# Fitting a helical minibinder to an NlpC/P60 protein

A tyrosine on one of the target's helices is the landmark of this site, which also takes in strands bearing isoleucine, leucine and phenylalanine, along with several loops. The target is an NlpC/P60 domain-containing protein from Ruficoccus, and the binder is a 74-residue minibinder. All structures and binding outcomes here are computed, not measured.

Target sequence: MLDTEARRWIGTPFVPFQGVCQGGCDCVHLVHQLATACGFPHELKPPRYTLDATAHREDSQLREYLESIPDCVRLDDGTRLMPGDLVTFIMGRAPHHLGMLVTPPVFIHSIRGLGTTFGQLDDPTYARRRDAVYRLMES

Starting binder: LVEMLRELGKALREMSIEQVERFMEAISNKAAELSKRAVRSGDEEEIEDLQRQIGVLAAMWILAYEILEEKKAQ

The two are predicted to dock like this:
Amino acid sequence: MLDTEARRWIGTPFVPFQGVCQGGCDCVHLVHQLATACGFPHELKPPRYTLDATAHREDSQLREYLESIPDCVRLDDGTRLMPGDLVTFIMGRAPHHLGMLVTPPVFIHSIRGLGTTFGQLDDPTYARRRDAVYRLMES
Amino acid sequence: LVEMLRELGKALREMSIEQVERFMEAISNKAAELSKRAVRSGDEEEIEDLQRQIGVLAAMWILAYEILEEKKAQ
Repeated sequence: MLDTEARRWIGTPFVPFQGVCQGGCDCVHLVHQLATACGFPHELKPPRYTLDATAHREDSQLREYLESIPDCVRLDDGTRLMPGDLVTFIMGRAPHHLGMLVTPPVFIHSIRGLGTTFGQLDDPTYARRRDAVYRLMES
Repeated sequence: LVEMLRELGKALREMSIEQVERFMEAISNKAAELSKRAVRSGDEEEIEDLQRQIGVLAAMWILAYEILEEKKAQ
């Protein structure tokens, strides 16, 4: 279900504040649309501003946003990863990027400049930047 | 891939901000081209190959982005 839905989004261009399949999306709106389409909790409300901060910022608006959501629970290190889990990535000095696991270790994300594509957590590009994992849970 | 990214990083650090930005634009354009082909393709093997190529481009783009931000912070 999630794998099939995620494949529909591949190639969607990066457009801030959008969540339109093949029209445009950003990292948070992509996750929101996939979670909605696949029946995950509805408490993911996209923020009014872009969470893709520049790499030089030391604070993380993305982390603050995710941790403010009641249904979004940070997992302990070592917890087995599941489809639908959210992974944050350090970009420069703090976590500024978000992806959703589709078939672990494969995740989907939308990056400014590249659009919507798959990545793999075992790839050194993402493994060395991995920050935290969150799970969407009914409260 | 690790060795290629290491050499690319050395090259990018030698480039000007404008040269890095141009490199990143070229990567973005190529990734968009490959993404459109993947969307139109009915061949699973071709789709997998295109996704692999996009993955390499993503690694290059992310490295360049971080180096670019370092240069701008100096």

Each mutant is compared with the parent sequence, meaning the best binder so far.

## Mutant 1: I62V

Introducing I62V is predicted to lower binding. The change trims a methyl group from binder helix 3, but neither version docks reliably, so contacts cannot explain the result. Ile62 stays.

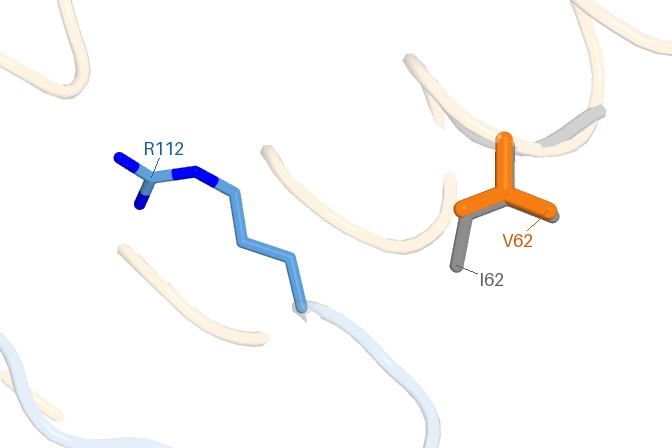
I62V near target Arg112, with the old binder laid onto the new pose; the old side chain is gray, the new one orange and target residues blue. In every panel, a dashed line is a polar contact in that particular model; some don't hold up in repeat predictions, and the text doesn't count them.

## Mutant 2: E66Y

E66Y is expected to weaken the complex. An aromatic ring replaces an acid on helix 3, again with no trustworthy pose to interpret. The binder keeps Glu66.

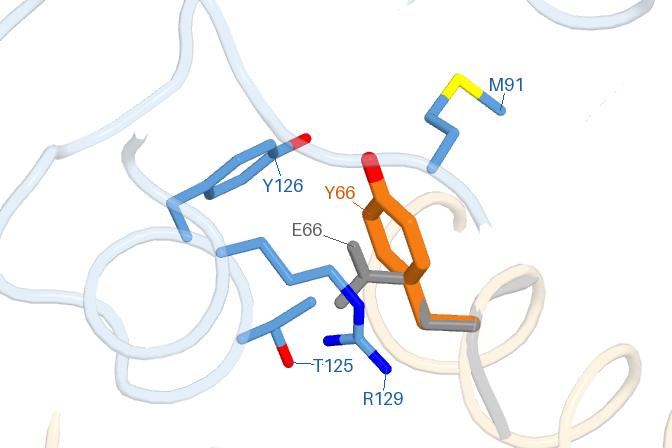
E66Y with target Met91, Thr125, Tyr126 and Arg129, the old binder laid onto the new pose.

## Mutant 3: V39N and A59Q

Between the parent sequence and the V39N/A59Q mutant, the better predicted binder is the mutant, by far. A well-defined pose now appears. On binder helix 3, Gln59 hydrogen bonds to target Asp123 and Thr125, including the latter's backbone, and rests against both and Tyr126. Alanine has neither the reach nor the amide for this.

Binder Asn39, on helix 2, finds no consistent partner. That makes Gln59 the likelier cause, although the changes are not tested separately. Both carry forward.

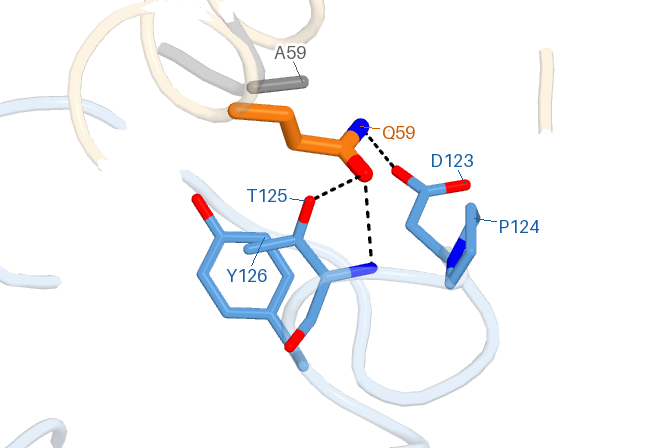
A59Q with target Asp123, Pro124, Thr125 and Tyr126.

## Mutant 4: I54G and I62Q

In the I54G/I62Q mutant, predicted recognition of the target is far poorer. In the parent sequence, Ile62 nestles against target Met91, Thr125, Tyr126 and Arg129, while Ile54 grazes target Leu114 and Thr117. The mutant has no reliable pose. Glycine may destabilize helix 3, and glutamine may be too polar to replace a well-packed isoleucine. Both isoleucines stay.

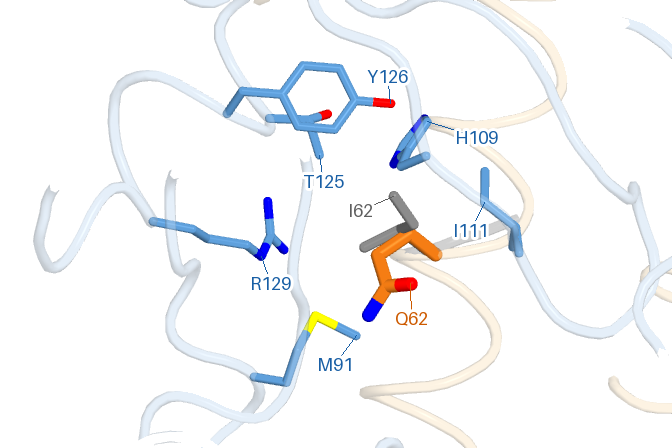
I62Q laid onto the earlier pose, with target Met91, Ile111, Thr125, Tyr126 and Arg129.

## Mutant 5: Q51Y

The modeled complex suggests that Q51Y tightens binding. Gln51, on binder helix 3, only brushes target Ile10, Thr117 and Phe118, whereas tyrosine lies against Arg7, Ile10 and Phe118. A broad ring plausibly covers this partly greasy patch better than a flexible amide.

Elsewhere, binder Asn39 gains a hydrogen bond to the target's Ile10 backbone, and binder Glu44 and Glu48 form salt bridges with target Arg7. Binder Ala31 loses its packing against target Leu114. Tyr51 joins the parent sequence.

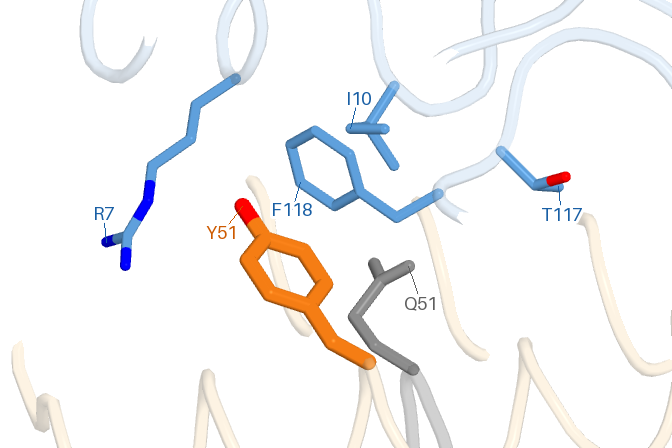
Q51Y with target Arg7, Ile10, Thr117 and Phe118.

## Mutant 6: W61I

Introducing W61I is predicted to lower binding sharply. Trp61, on binder helix 3, spreads across target Ile111, Arg112, Gly113 and Leu114, but isoleucine reaches only Gly113. The pose shifts: binder Met24 meets target Arg112, while binder Leu1 and Val2 leave target Pro124. The wide indole seems to anchor the binder in a way a compact side chain cannot. Trp61 stays.

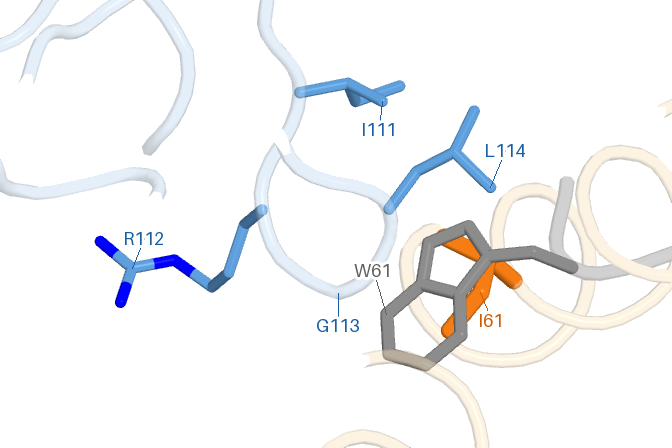
W61I with target Ile111, Arg112, Gly113 and Leu114.

## Mutant 7: S28A and G55M

Together, S28A and G55M are expected to strengthen the complex. On binder helix 3, Gly55 hardly reaches target Phe118, while methionine settles over Phe118 and Gly119. On helix 2, Ala28 gives up serine's hydrogen bond to the target's Gly113 backbone and just skims Gly113 and Leu114. The added nonpolar packing may outweigh that lost bond, but neither change is isolated. Both carry forward.

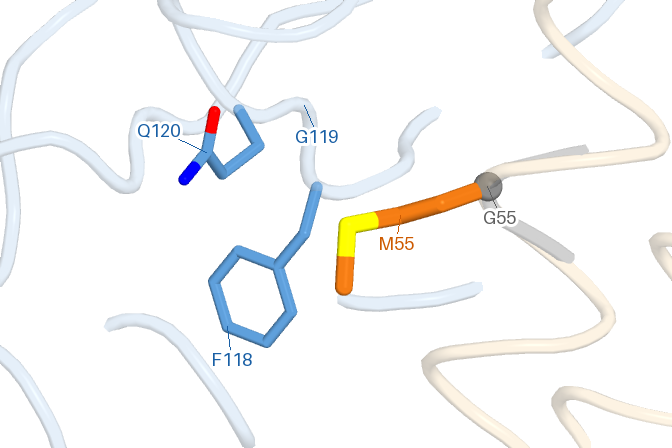
G55M with target Phe118, Gly119 and Gln120.

## Mutant 8: I47D

Of the parent sequence and the I47D mutant, the parent is predicted to bind better. Ile47, on binder helix 3, makes glancing contact with target Arg7. Aspartate could in principle pair with that arginine, yet it makes no lasting contact. So small a difference hardly explains the result, though aspartate's low helix propensity may contribute. Ile47 stays.

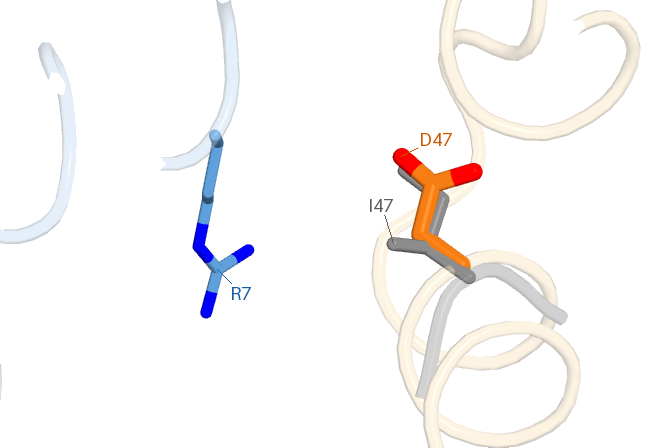
I47D with target Arg7.

## Mutant 9: L5R and A28V

With L5R and A28V, modeled recognition of the target is much poorer. On binder helix 1, Leu5 lightly touches target Pro124 and Thr125, whereas arginine forms a salt bridge with Asp123. Binder Val28 packs more fully against target Leu114 than alanine does.

However, binder Leu1 and Val2 come off target Pro124, and binder Gln59 loses its hydrogen bond to target Thr125. The new contacts apparently cost more valuable ones, and neither change is kept.

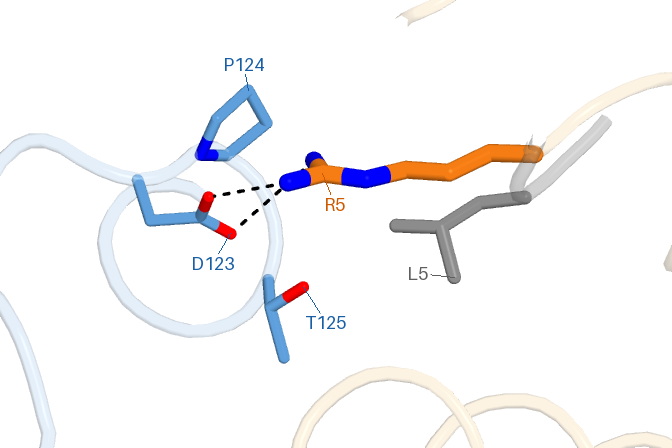
L5R with target Asp123, Pro124 and Thr125.

## Mutant 10: A28T and I54K

The computation predicts that A28T with I54K greatly weakens binding. Binder Thr28 gains a hydrogen bond to the target's Gly113 backbone. Lys54, though, trades isoleucine's packing against target Thr117 for faint contacts with it and its surroundings, and binder Ser35 and Asn39 lose their hold on target Ile10. A charge may be unwelcome near Ile10 and Leu114, or a branched residue may fit badly at binder position 28, as is also possible with valine. Both changes are dropped.

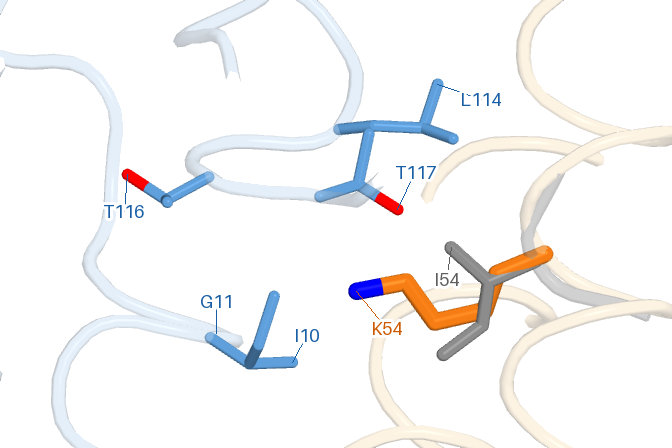
I54K with target Ile10, Gly11, Leu114, Thr116 and Thr117.

## Mutant 11: S35Y and I62L

The modeled complex suggests that S35Y with I62L loosens binding. On binder helix 2, Tyr35 keeps serine's contact with target Ile10, adds Gly11 and Thr117, and hydrogen bonds to the Leu114 backbone. It may crowd its neighbors, since binder Asn39 loses its bond to target Ile10 and binder Ile54 its packing against target Thr117. Binder Leu62 also misses target Met91, which isoleucine reaches. The parent sequence stands.

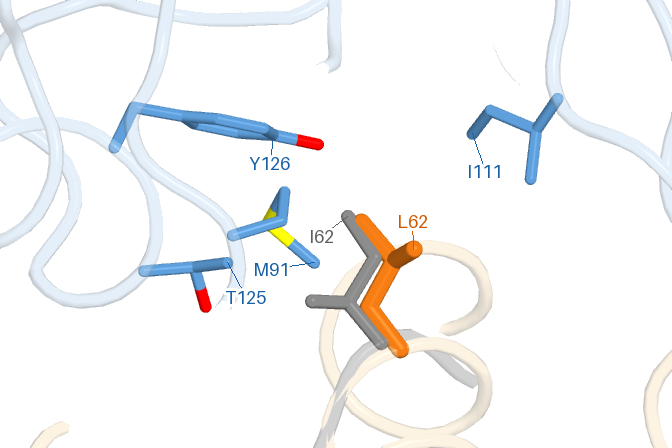
I62L with target Met91, Ile111, Thr125 and Tyr126.

## Mutant 12: E44Y and W61E

Introducing E44Y and W61E is predicted to lower binding severely. These helix 3 changes remove both the acid that pairs with target Arg7 and the ring covering target Ile111, Gly113 and Leu114, and no dependable pose remains. Given W61I, losing tryptophan probably matters, especially with a charge left facing nonpolar surface. The share due to E44Y is unknown, and neither change is kept.

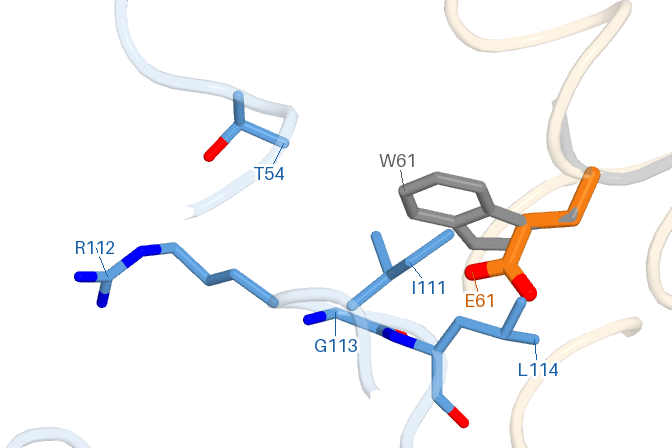
W61E laid onto the earlier pose, with target Thr54 and Ile111 through Leu114.

## Mutant 13: E48L and A58V

E48L with A58V is expected to weaken the complex. Both sit on binder helix 3. Glu48 by now only grazes target Arg7, as does leucine. Val58 presses against target Leu114 and Thr117, which alanine merely brushes, while binder Ser35 loses contact with target Ile10. Extra bulk could be nudging the helices outward, though the contacts do not settle it. Both changes are dropped.

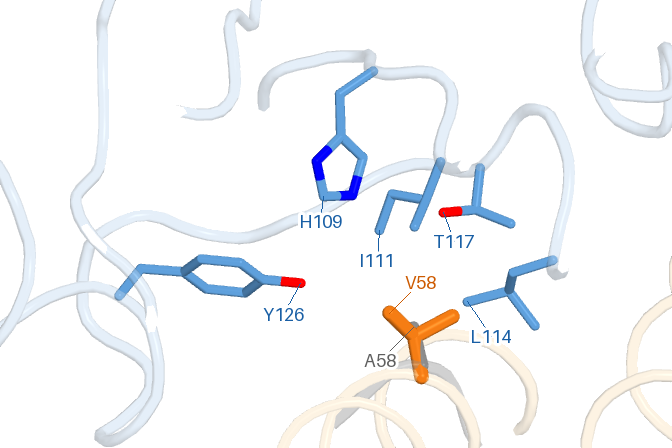
A58V with target His109, Ile111, Leu114, Thr117 and Tyr126.

## Mutant 14: S35N and M55F

Between the parent sequence and the S35N/M55F mutant, the parent is by far the better predicted binder. Binder Asn35 touches target Ile10 as serine does, and Phe55 adds target Gln120 to methionine's partners, Phe118 and Gly119. But binder Tyr51 loses target Arg7 and Ile10, and binder Gln59 loses target Tyr126. A rigid ring may displace neighbors that flexible methionine accommodates, although S35N could contribute. Neither carries forward.

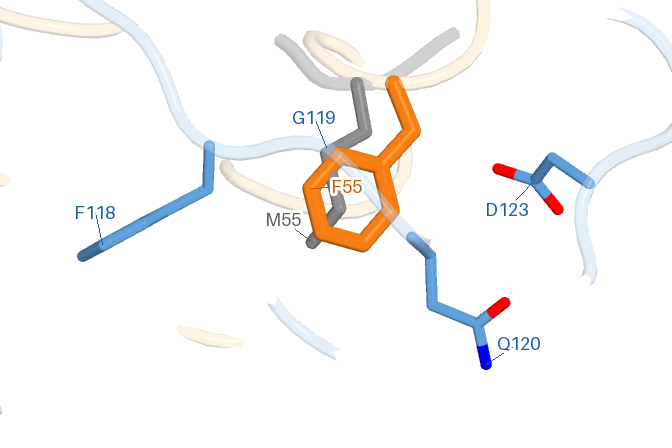
M55F with target Phe118, Gly119, Gln120 and Asp123.

## Mutant 15: W61L

In the W61L mutant, predicted recognition is poorer than in the parent sequence. Leucine holds on to target Leu114 but not Ile111 or Gly113, and neighboring binder Ile62 loses target Met91 and Ile111. The penalty is milder than with isoleucine, yet both results suggest that hydrophobicity cannot replace the indole's breadth. Trp61 stays.

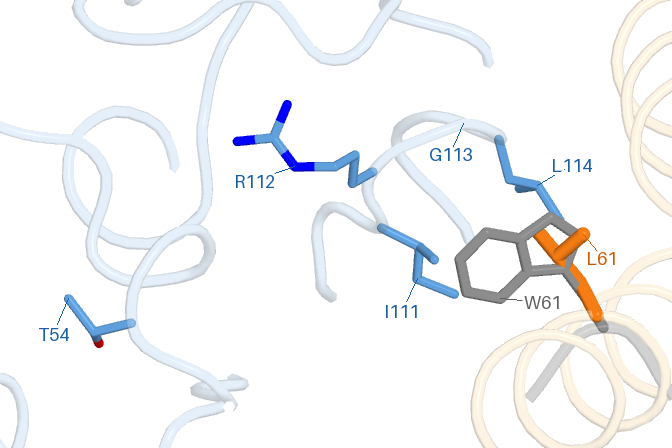
W61L with target Thr54 and Ile111 through Leu114.

## Mutant 16: Y65K

Y65K is computed to leave binding about the same. Tyr65, on binder helix 3, leans on Thr54 in a target loop, while lysine has no steady partner. Binder Leu1 picks up target Asp123. The tyrosine contact appears to be minor or easily offset, and the parent sequence is retained.

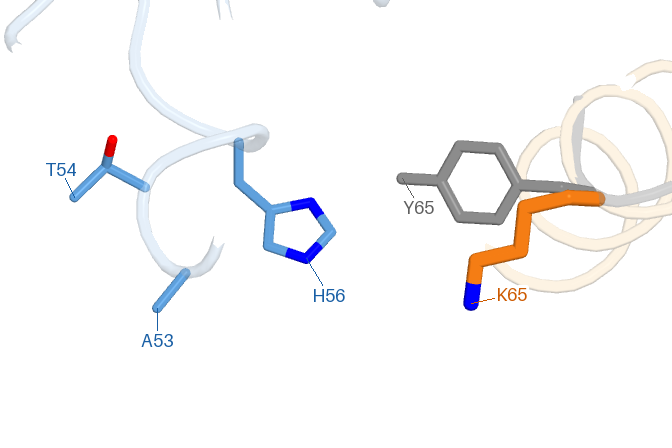
Y65K with target Ala53, Thr54 and His56.

## Mutant 17: N39S and A58K

Modeling suggests that N39S with A58K loosens binding drastically. In the parent sequence, Asn39 bonds to the target's Ile10 backbone, and Ala58 sits lightly against target Leu114, Thr117 and Tyr126. The mutant no longer docks convincingly. Serine may be too short for that bond, and lysine too large and charged for alanine's space. Neither change is kept.

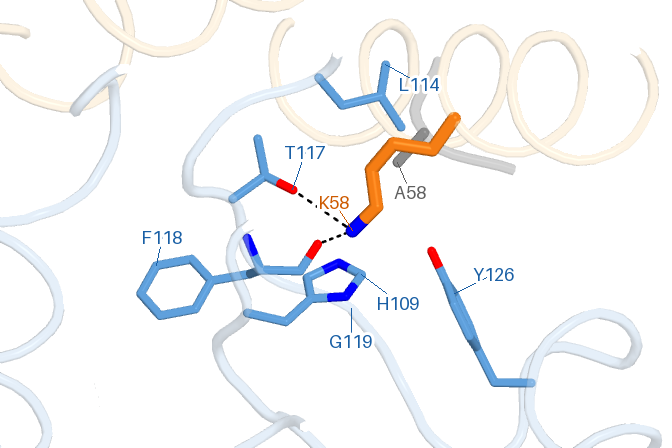
A58K laid onto the earlier pose, with target His109, Leu114, Thr117, Phe118 and Tyr126.

## Mutant 18: E66D and E69K

Introducing E66D and E69K is predicted to leave binding essentially intact. Late in binder helix 3, Asp66 preserves glutamate's salt bridge with target Arg129. Lys69 gives up the hydrogen bond and packing with target His56 and only skims Met91 and Gly92, so the His56 contact seems dispensable. The parent sequence stays as it is.

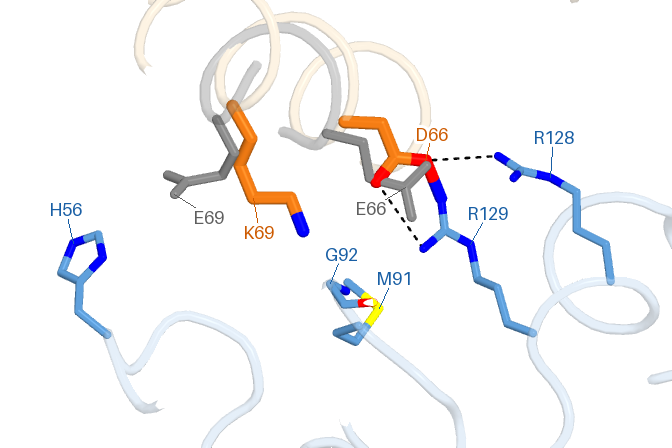
E66D and E69K with target His56, Met91, Gly92, Arg128 and Arg129.

## What this target wants from a binder

The best design is mutant 7, which carries S28A, V39N, Q51Y, G55M and A59Q. It has a confidently modeled interface and is predicted to bind far better than the start.

Final binder: LVEMLRELGKALREMSIEQVERFMEAIANKAAELSKRANRSGDEEEIEDLYRQIMVLAQMWILAYEILEEKKAQ

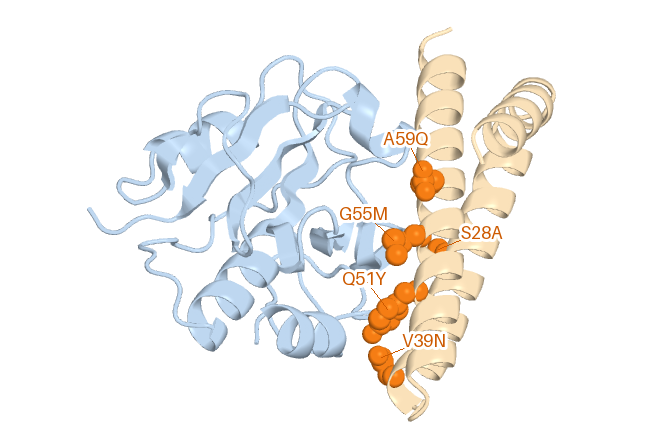
The final complex, with the target pale blue, the binder pale orange and side chains that differ from the start as orange spheres.

The predictions favor an interface carried by binder helix 3. The clearest evidence is for two broad aromatics: Trp61 across target Ile111, Gly113 and Leu114, and Tyr51 against target Arg7, Ile10 and Phe118. Paired changes, which are less conclusive, support a glutamine at binder position 59 bonding to target Asp123 and Thr125, a flexible methionine at 55, isoleucines at 54 and 62, and small residues at 28 and 58.

Around this core, binder Asn39 bonds to the target's Ile10 backbone, and acids at 44 and 66 pair with target Arg7 and Arg129. Binder positions 65 and 69 appear to tolerate lysine.

The predictions disfavor shrinking Trp61, placing aspartate at 47, and combinations that put charges at 54, 58 or 61. They also caution against larger side chains that gain a local contact while established ones are lost elsewhere.